The target is a DUF985 domain-containing protein from Gammaproteobacteria.

Target sequence: MSHKIENEELMLINKYKLQPHPEGGYFSQIYKSADTVKPLDCRYHNEQRSASTSIYYLLEKNDYSAWHRLNSDELWHFYKGSPLSIYVIDKCGTLSSHLLGDPLITSNANFQVCIKAGNYFAAKNTDKSSYSFVSCTVSPGFEYTDFELADKNELIDNFPQHESTIKRFARQM

Starting minibinder: MEEEEEEEKKEEERAQTIINLMKQAKSLKELEKIAKFMKNFKKKNLKKLKKEFEKVEKKFKEQQ

Predicted starting complex, target first:
Amino acid sequence: MSHKIENEELMLINKYKLQPHPEGGYFSQIYKSADTVKPLDCRYHNEQRSASTSIYYLLEKNDYSAWHRLNSDELWHFYKGSPLSIYVIDKCGTLSSHLLGDPLITSNANFQVCIKAGNYFAAKNTDKSSYSFVSCTVSPGFEYTDFELADKNELIDNFPQHESTIKRFARQM
Amino acid sequence: MEEEEEEEKKEEERAQTIINLMKQAKSLKELEKIAKFMKNFKKKNLKKLKKEFEKVEKKFKEQQ
């Protein structure tokens, strides 16, 4: 059974030419809209962005995507593998969690989860033997200038009530 | 030992991804945002990342 799952993971990585992600897992951009938009607010300093971008994303067993935030909403769509836990700290400091997965197999899971712009979030594959394969769609589209990696100590300083959870998904030494 | 070696290989792969992103950066602003990924690396990979950052940064500053 583990060889079958390892073969599936390698097949997905090879088929979609997934690259190691800087914050964990493997990804490949599969869509970037040719249309451009300018949001009504000034969160992009009046710069245009692609209307939407999407990636495939694969998290290996026990791996995670570290705390970060974007200036755009990000939709996560479950495709295959083990469920994925997404933790969100909103602007008010409320910690919530969402289980991304197949609700017909895992009843408290959802096929789709939306992370609102400006919220910090992290994602964890809690399965010890299997991968999670999903897509992430960002609208307006992703640019690295909009990506903000959370600093562990700053995040703890801002949300000390969540220190233990923050530490679980920080890669800082 | 094997678990530690596997983690070191994965860290090296992530470092290489960041190096490639820095090489493809289209502005100093974008380069500086990509550089934020560098905080969480051990000494070997951090040295390699800093070298690439300085190389790309110099190119943008010479163009200004």
């Amino acid at each position: 059974m583990s060889h079958k799952i390892e073969n599936e993971e390698l097949m997905l990585i090879n088929k979609y030419k997934l690259q190691p992600h800087p914050e964990g897992g493997y990804f490949s951009q599969i869509y970037k809209s040719a249309d451009t938009v300018k949001p009504l607010d000034c969160r992009y300093h009046n710069e245009q962005r692609s209307a939407s971008t999407s990636i495939y994303y694969l998290l290996e067993k026990n791996d995670y995507s570290a705390w970060h935030r974007l200036n755009s909403d990000e939709l996560w769509h479950f495709y295959k593998g083990s469920p994925l836990s997404i933790y969100v700290i909103d602007k008010c400091g409320t910690l919530s969690s969402h289980l991304l997965g197949d609700p017909l197999i895992t009843s408290n899971a959802n096929f789709q989860v939306c992370i609102k712009a400006g919220n910090y979030f992290a994602a964890k594959n809690t399965d010890k033997s299997s991968y999670s394969f999903v897509s992430c769609t960002v609208s307006p589209g992703f640019e690295y200038t909009d990506f903000e990696l959370a600093d562990k100590n700053e995040l703890i300083d801002n949300f000390p009530q969540h220190e233990s959870t923050i530490k679980r998904f920080a890669r800082q030494m | 030992m094997e678990e530690e070696e596997e983690e070191e290989k994965k860290e090296e792969e992530r470092a290489q991804t960041i190096i490639n992103l820095m090489k493809q950066a289209k502005s100093l602003k974008e380069l500086e945002k990509i550089a934020k990924f560098m905080k969480n690396f051990k000494k070997k990979n951090l040295k390699k990342l800093k070298k690439e950052f300085e190389k790309v940064e110099k190119k943008f500053k010479e163009q200004q």

Every structure and every verdict on binding here came from prediction, not measurement.

The first trial combined K33L and K39R. In the binder's second helix, Lys33 rested against target Thr145 and Lys39 grazed target Asp151. This variant was predicted to bind less tightly than the starting design. It had no reliable pose, so neither edit could be singled out.

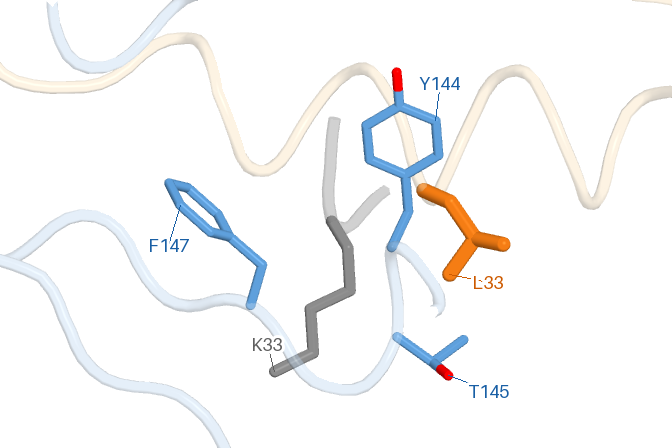
K33L beside target Tyr144, Thr145 and Phe147, with the old side chain gray, the new one orange and target residues blue. These views use one predicted model apiece and draw its polar contacts as dashes; the discussion ignores those that don't recur across predictions.

Trial 2 paired E13M with K33Q. Glu13, in the binder's first helix, lay against target Pro20 and hydrogen-bonded to Tyr26, while Lys33 met target Thr145. The pair was classed as neutral for predicted affinity. Met13 kept only the proline contact, and Gln33 reached target Tyr144 as well as Thr145, so loss and gain may have cancelled.

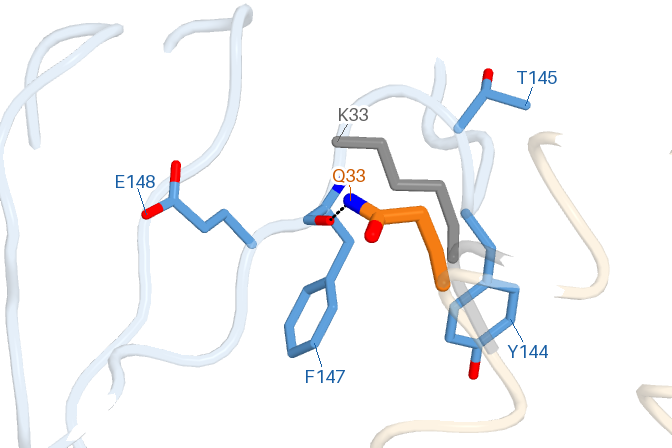
K33Q with target Tyr144, Thr145, Phe147 and Glu148.

Next came E11S and K29R. Binder Glu11 had no steady partner, and Lys29 leaned on target Thr145. The computed outcome was essentially no change. Ser11 brushed target Met173. Arg29 added a hydrogen bond to target His45 and a salt bridge to Glu47, but nearby target Arg49 may have offset these by repulsion.

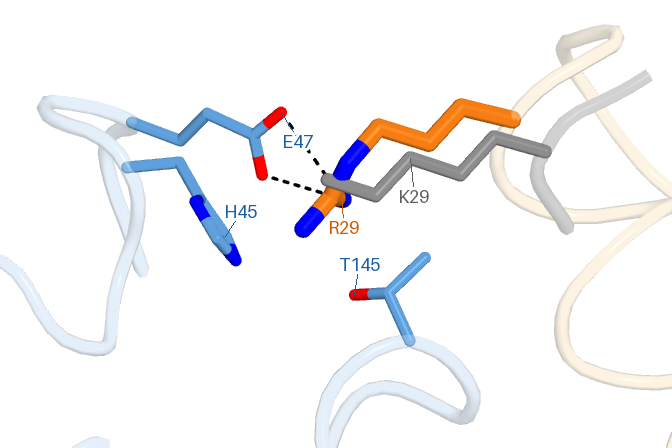
K29R with target His45, Glu47 and Thr145.

Trial 4 introduced K33E and K39D, reversing the charges of the binder lysines beside target Thr145 and Asp151. Built into the starting design, these edits loosened predicted binding. No trustworthy pose emerged, though an acid next to target Asp151 would plausibly be repelled.

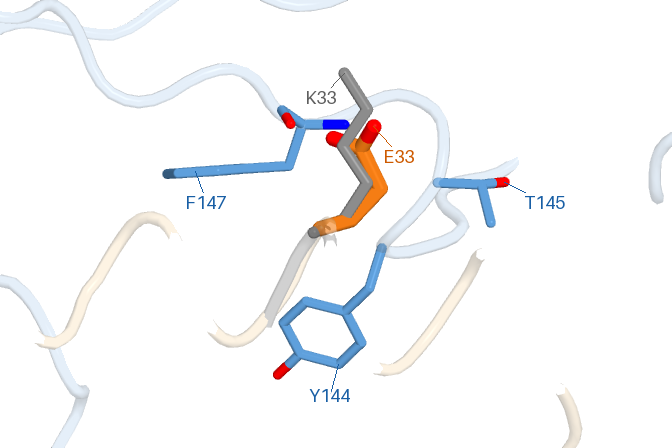
K33E, overlaid on the earlier design's pose, with target Tyr144, Thr145 and Phe147.

In trial 5, K10L replaced a first-helix lysine that formed a salt bridge with target Glu60. The variant was predicted to bind more tightly and became the working design. Leu10 settled against target Pro20. An exposed salt bridge competes with water, so covering the nonpolar proline ring was probably worth more.

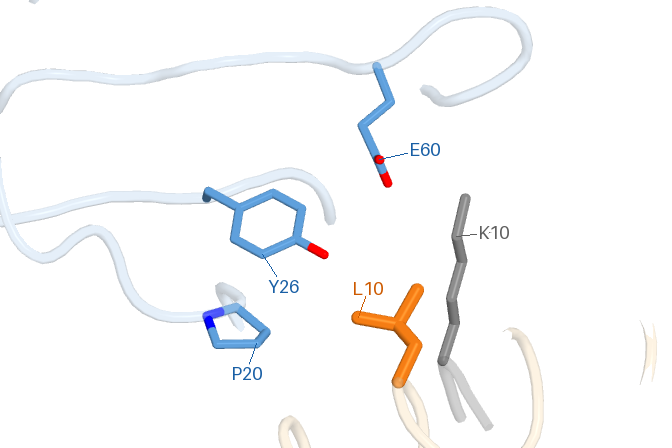
K10L with target Pro20, Tyr26 and Glu60.

Trial 6 made K33M and K39W. Binder Lys33 now lay against target Tyr144 and Thr145, and Lys39 skimmed Asp151 and Met173. The pair ranked as strongly reducing predicted affinity. The binder could not be placed with confidence, leaving it unclear whether lost charge or added bulk mattered.

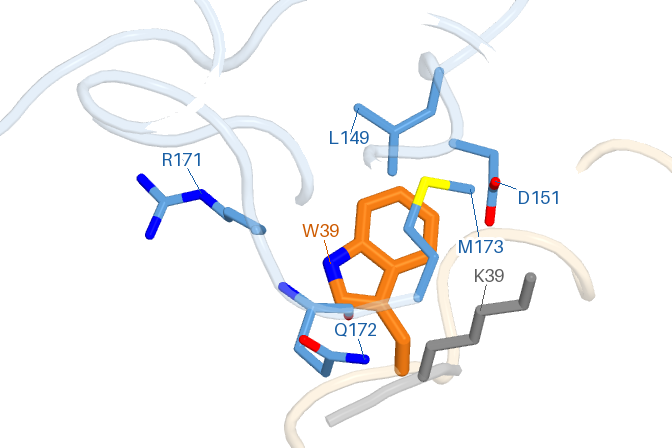
K39W, overlaid on the earlier design's pose, with target Leu149, Asp151, Arg171, Gln172 and Met173.

E13I and K39F followed, changing the binder glutamate on target Pro20 and the lysine near target Asp151 and Met173. The result was a large decline in modelled binding, again without a dependable pose. Every variant lacking Lys39 had fared worse, which hinted that it mattered, although each carried a second edit.

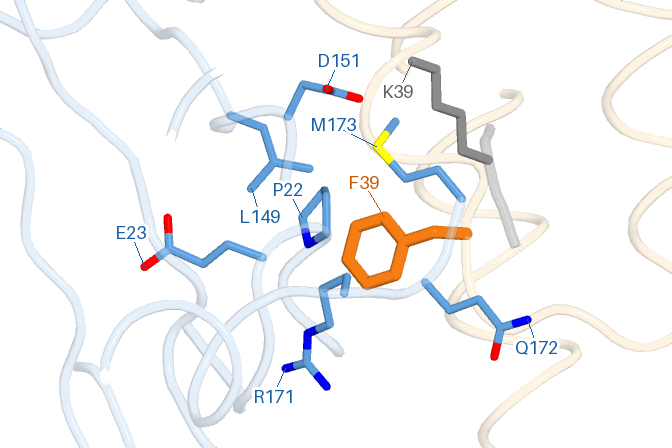
K39F with nearby target residues, including Leu149, Asp151 and Met173.

Trial 8 combined E13H and N40S. Binder Glu13 touched target Pro20, and Asn40, in the second helix, touched target Gln172. Made in the working design, these edits greatly weakened predicted binding. The pose was too uncertain for contacts to explain why.

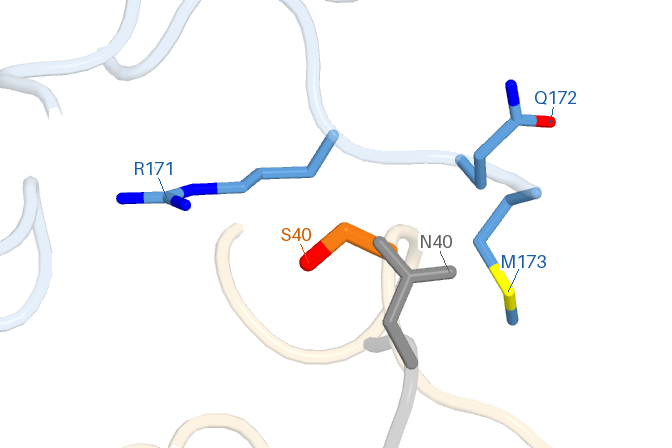
N40S with target Arg171, Gln172 and Met173.

Trial 9 tested E11S alone, at a binder position with no consistent target contact. This variant was expected to bind less tightly than the working design. Ser11 found no partner either, and binder Lys42 picked up target Met173, so the contacts did not explain the loss. Serine's lower helix propensity might have contributed, although the earlier pair containing it had been neutral.

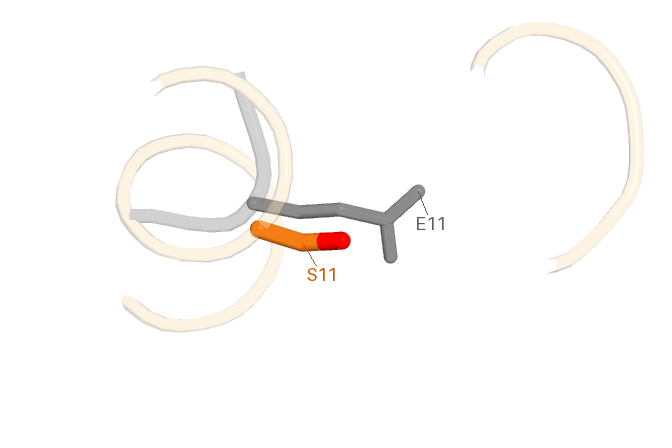
E11S, with no target residue close enough to be drawn.

In trial 10, I34L altered a second-helix residue that sat against target Tyr144. The edit was classed as lowering predicted affinity. Leu34 still met the tyrosine, and binder Lys39 gained target Gln172. The contacts offered no clear reason, though isoleucine's branching may simply have fitted better.

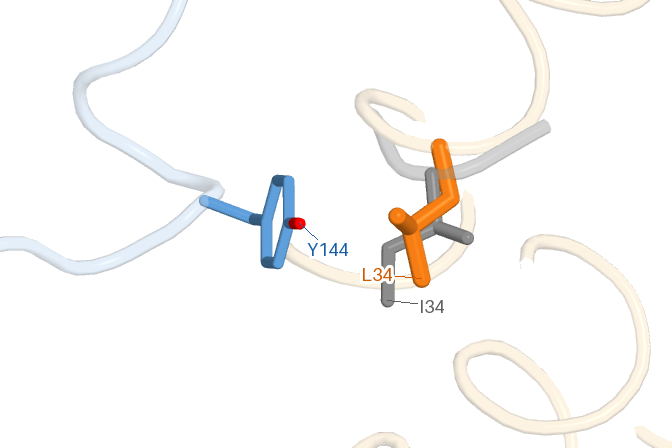
I34L with target Tyr144.

Trial 11 joined T17G to K29R. Binder Thr17 hydrogen-bonded to the backbone of target Pro20 and lay against Pro22, while Lys29 touched target Thr145. Predicted binding improved, and both edits were carried forward. Gly17 only grazed Pro20, whereas Arg29 kept Thr145 and formed a salt bridge with target Glu47.

Elsewhere, binder Glu6 and Leu10 reached target Asn62 and Asp63, respectively. Binder Arg14 lost its salt bridge to Asp63, and Lys33 and Ile34 left target Tyr144. Removing the threonine side chain may have let the helix reseat, but the credit could not be divided.

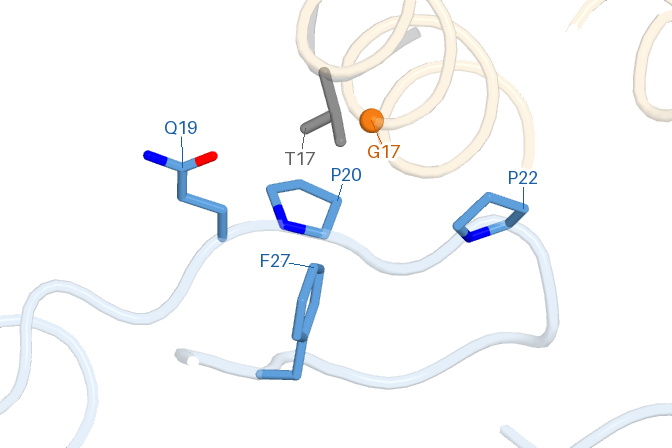
T17G with target Gln19, Pro20, Pro22 and Phe27.

Trial 12 made E6T, near the binder's N-terminus, where the glutamate touched and hydrogen-bonded to target Asn62. The edit left predicted binding about the same and was not kept. Thr6 retained the contact without the hydrogen bond, suggesting that bond contributed little.

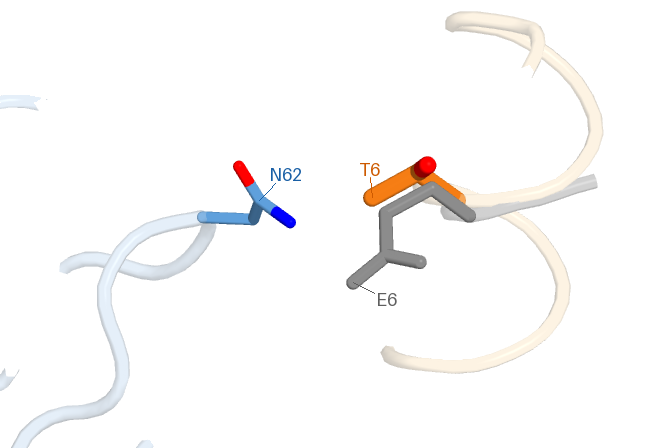
E6T with target Asn62.

K9R and I18A came next, both in the first helix. Binder Lys9 had no lasting contact, and Ile18 rested on target Pro22. This variant was predicted to bind more tightly and became the working design. Arg9 formed a salt bridge with target Glu60, and the smaller Ala18 still met Pro22.

Binder Arg14 also reached that proline and Lys33 regained target Tyr144, while Phe37 left the tyrosine and Glu13 lost its packing on target Pro20 and Tyr26. The new charge pair, a closer approach to Pro22, or both could have helped.

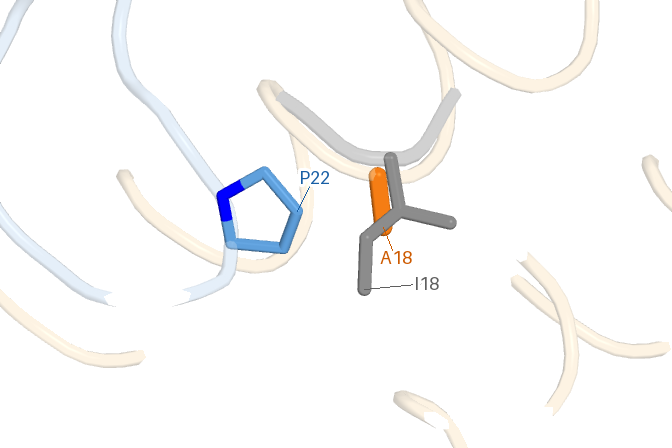
I18A with target Pro22.

In trial 14, L21F enlarged a binder residue lying against target Pro22 and Tyr144. It ranked as neutral for predicted affinity, and leucine stayed. Phe21 additionally reached target His21 and Phe27, and binder Gln24 hydrogen-bonded to Tyr144. However, binder Lys33 lost Tyr144 and Phe37 lost target Glu23, so the ring seemed to redistribute contacts without net benefit.

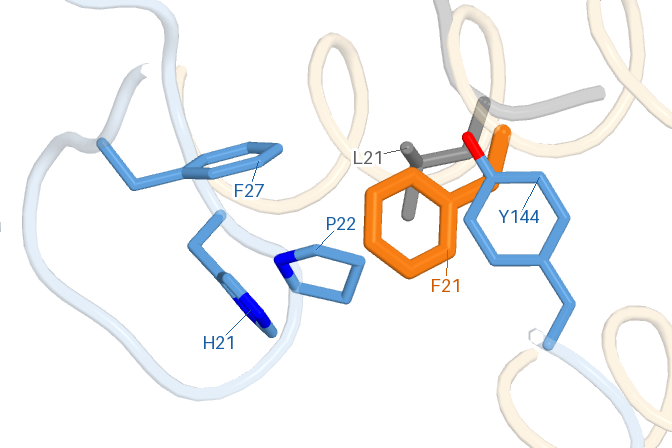
L21F with target His21, Pro22, Phe27 and Tyr144.

Trial 15 paired E13L with N40T. Binder Glu13 hydrogen-bonded to target Tyr26, and Asn40 lay against target Arg171. The computed outcome was an improvement, and both edits were kept. Leu13 covered target Pro20, Thr40 stayed on Arg171, and binder Arg14 gained a hydrogen bond to the backbone of target Pro22.

Leucine may have suited the proline surface, but greasiness alone was no explanation, since pairs containing Met13 or Ile13 had not helped. Neither edit was tested alone.

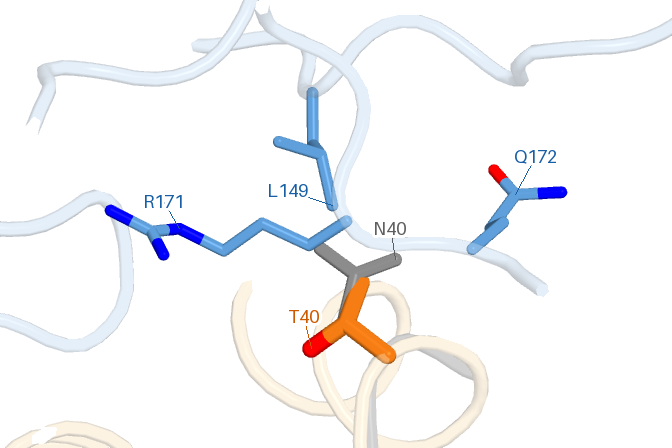
N40T with target Leu149, Arg171 and Gln172.

Trial 16 introduced R9M and K36Y. Binder Arg9 was paired with target Glu60, and Lys36 just brushed target Leu149. These edits loosened predicted binding. Met9 found no steady partner, and Tyr36 remained marginal. Binder Lys39 also lost its packing on target Asp151, and Arg29 came near the like-charged target Arg49. The broken Glu60 salt bridge was a likely, though not isolated, cause.

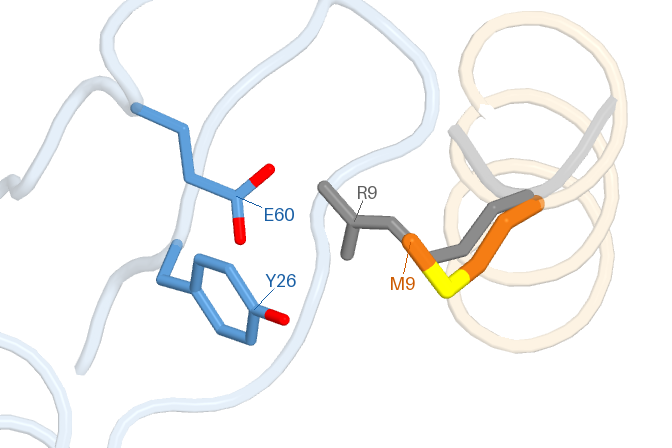
R9M with target Tyr26 and Glu60.

The best design was therefore that of trial 15, carrying K9R, K10L, E13L, T17G, I18A, K29R and N40T. It was predicted to bind far better than the start, with a confidently modelled interface.

Final sequence: MEEEEEEERLEELRAQGAINLMKQAKSLRELEKIAKFMKTFKKKNLKKLKKEFEKVEKKFKEQQ

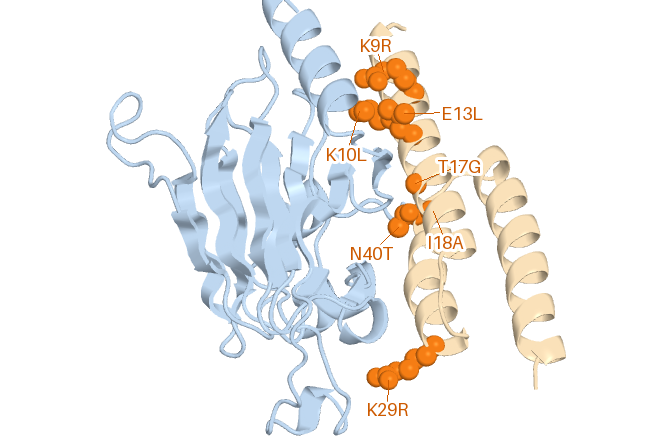
The final complex, with the target pale blue, the binder pale orange and side chains that differ from the start as orange spheres.

For this target, the predictions favored nonpolar cover over the stretch from Pro20 to Pro22. That meant binder Leu13 on Pro20, small residues at 17 and 18, and Leu21 and Phe37 around Pro22, with binder Arg14 bonding to its backbone. Leu10 was the only edit to improve predicted binding alone, and it ended against target Asn62 and Asp63. In the second helix, binder Lys33 lay on target Tyr144 and Thr145 and bonded to the Phe147 backbone, while Thr40 met target Arg171.

Around this core, the predictions favored positive binder side chains facing target acids: Arg9 to Glu60, Arg29 to Glu47 and Lys39 to Asp151. They argued against replacing binder Lys39, putting nonpolar or acidic residues at 33, removing the charge at 9, or combining His13 with Ser40, though all that evidence came from paired edits. Ser11 and Leu34 were each disfavored alone, and a larger ring at 21 brought no predicted gain.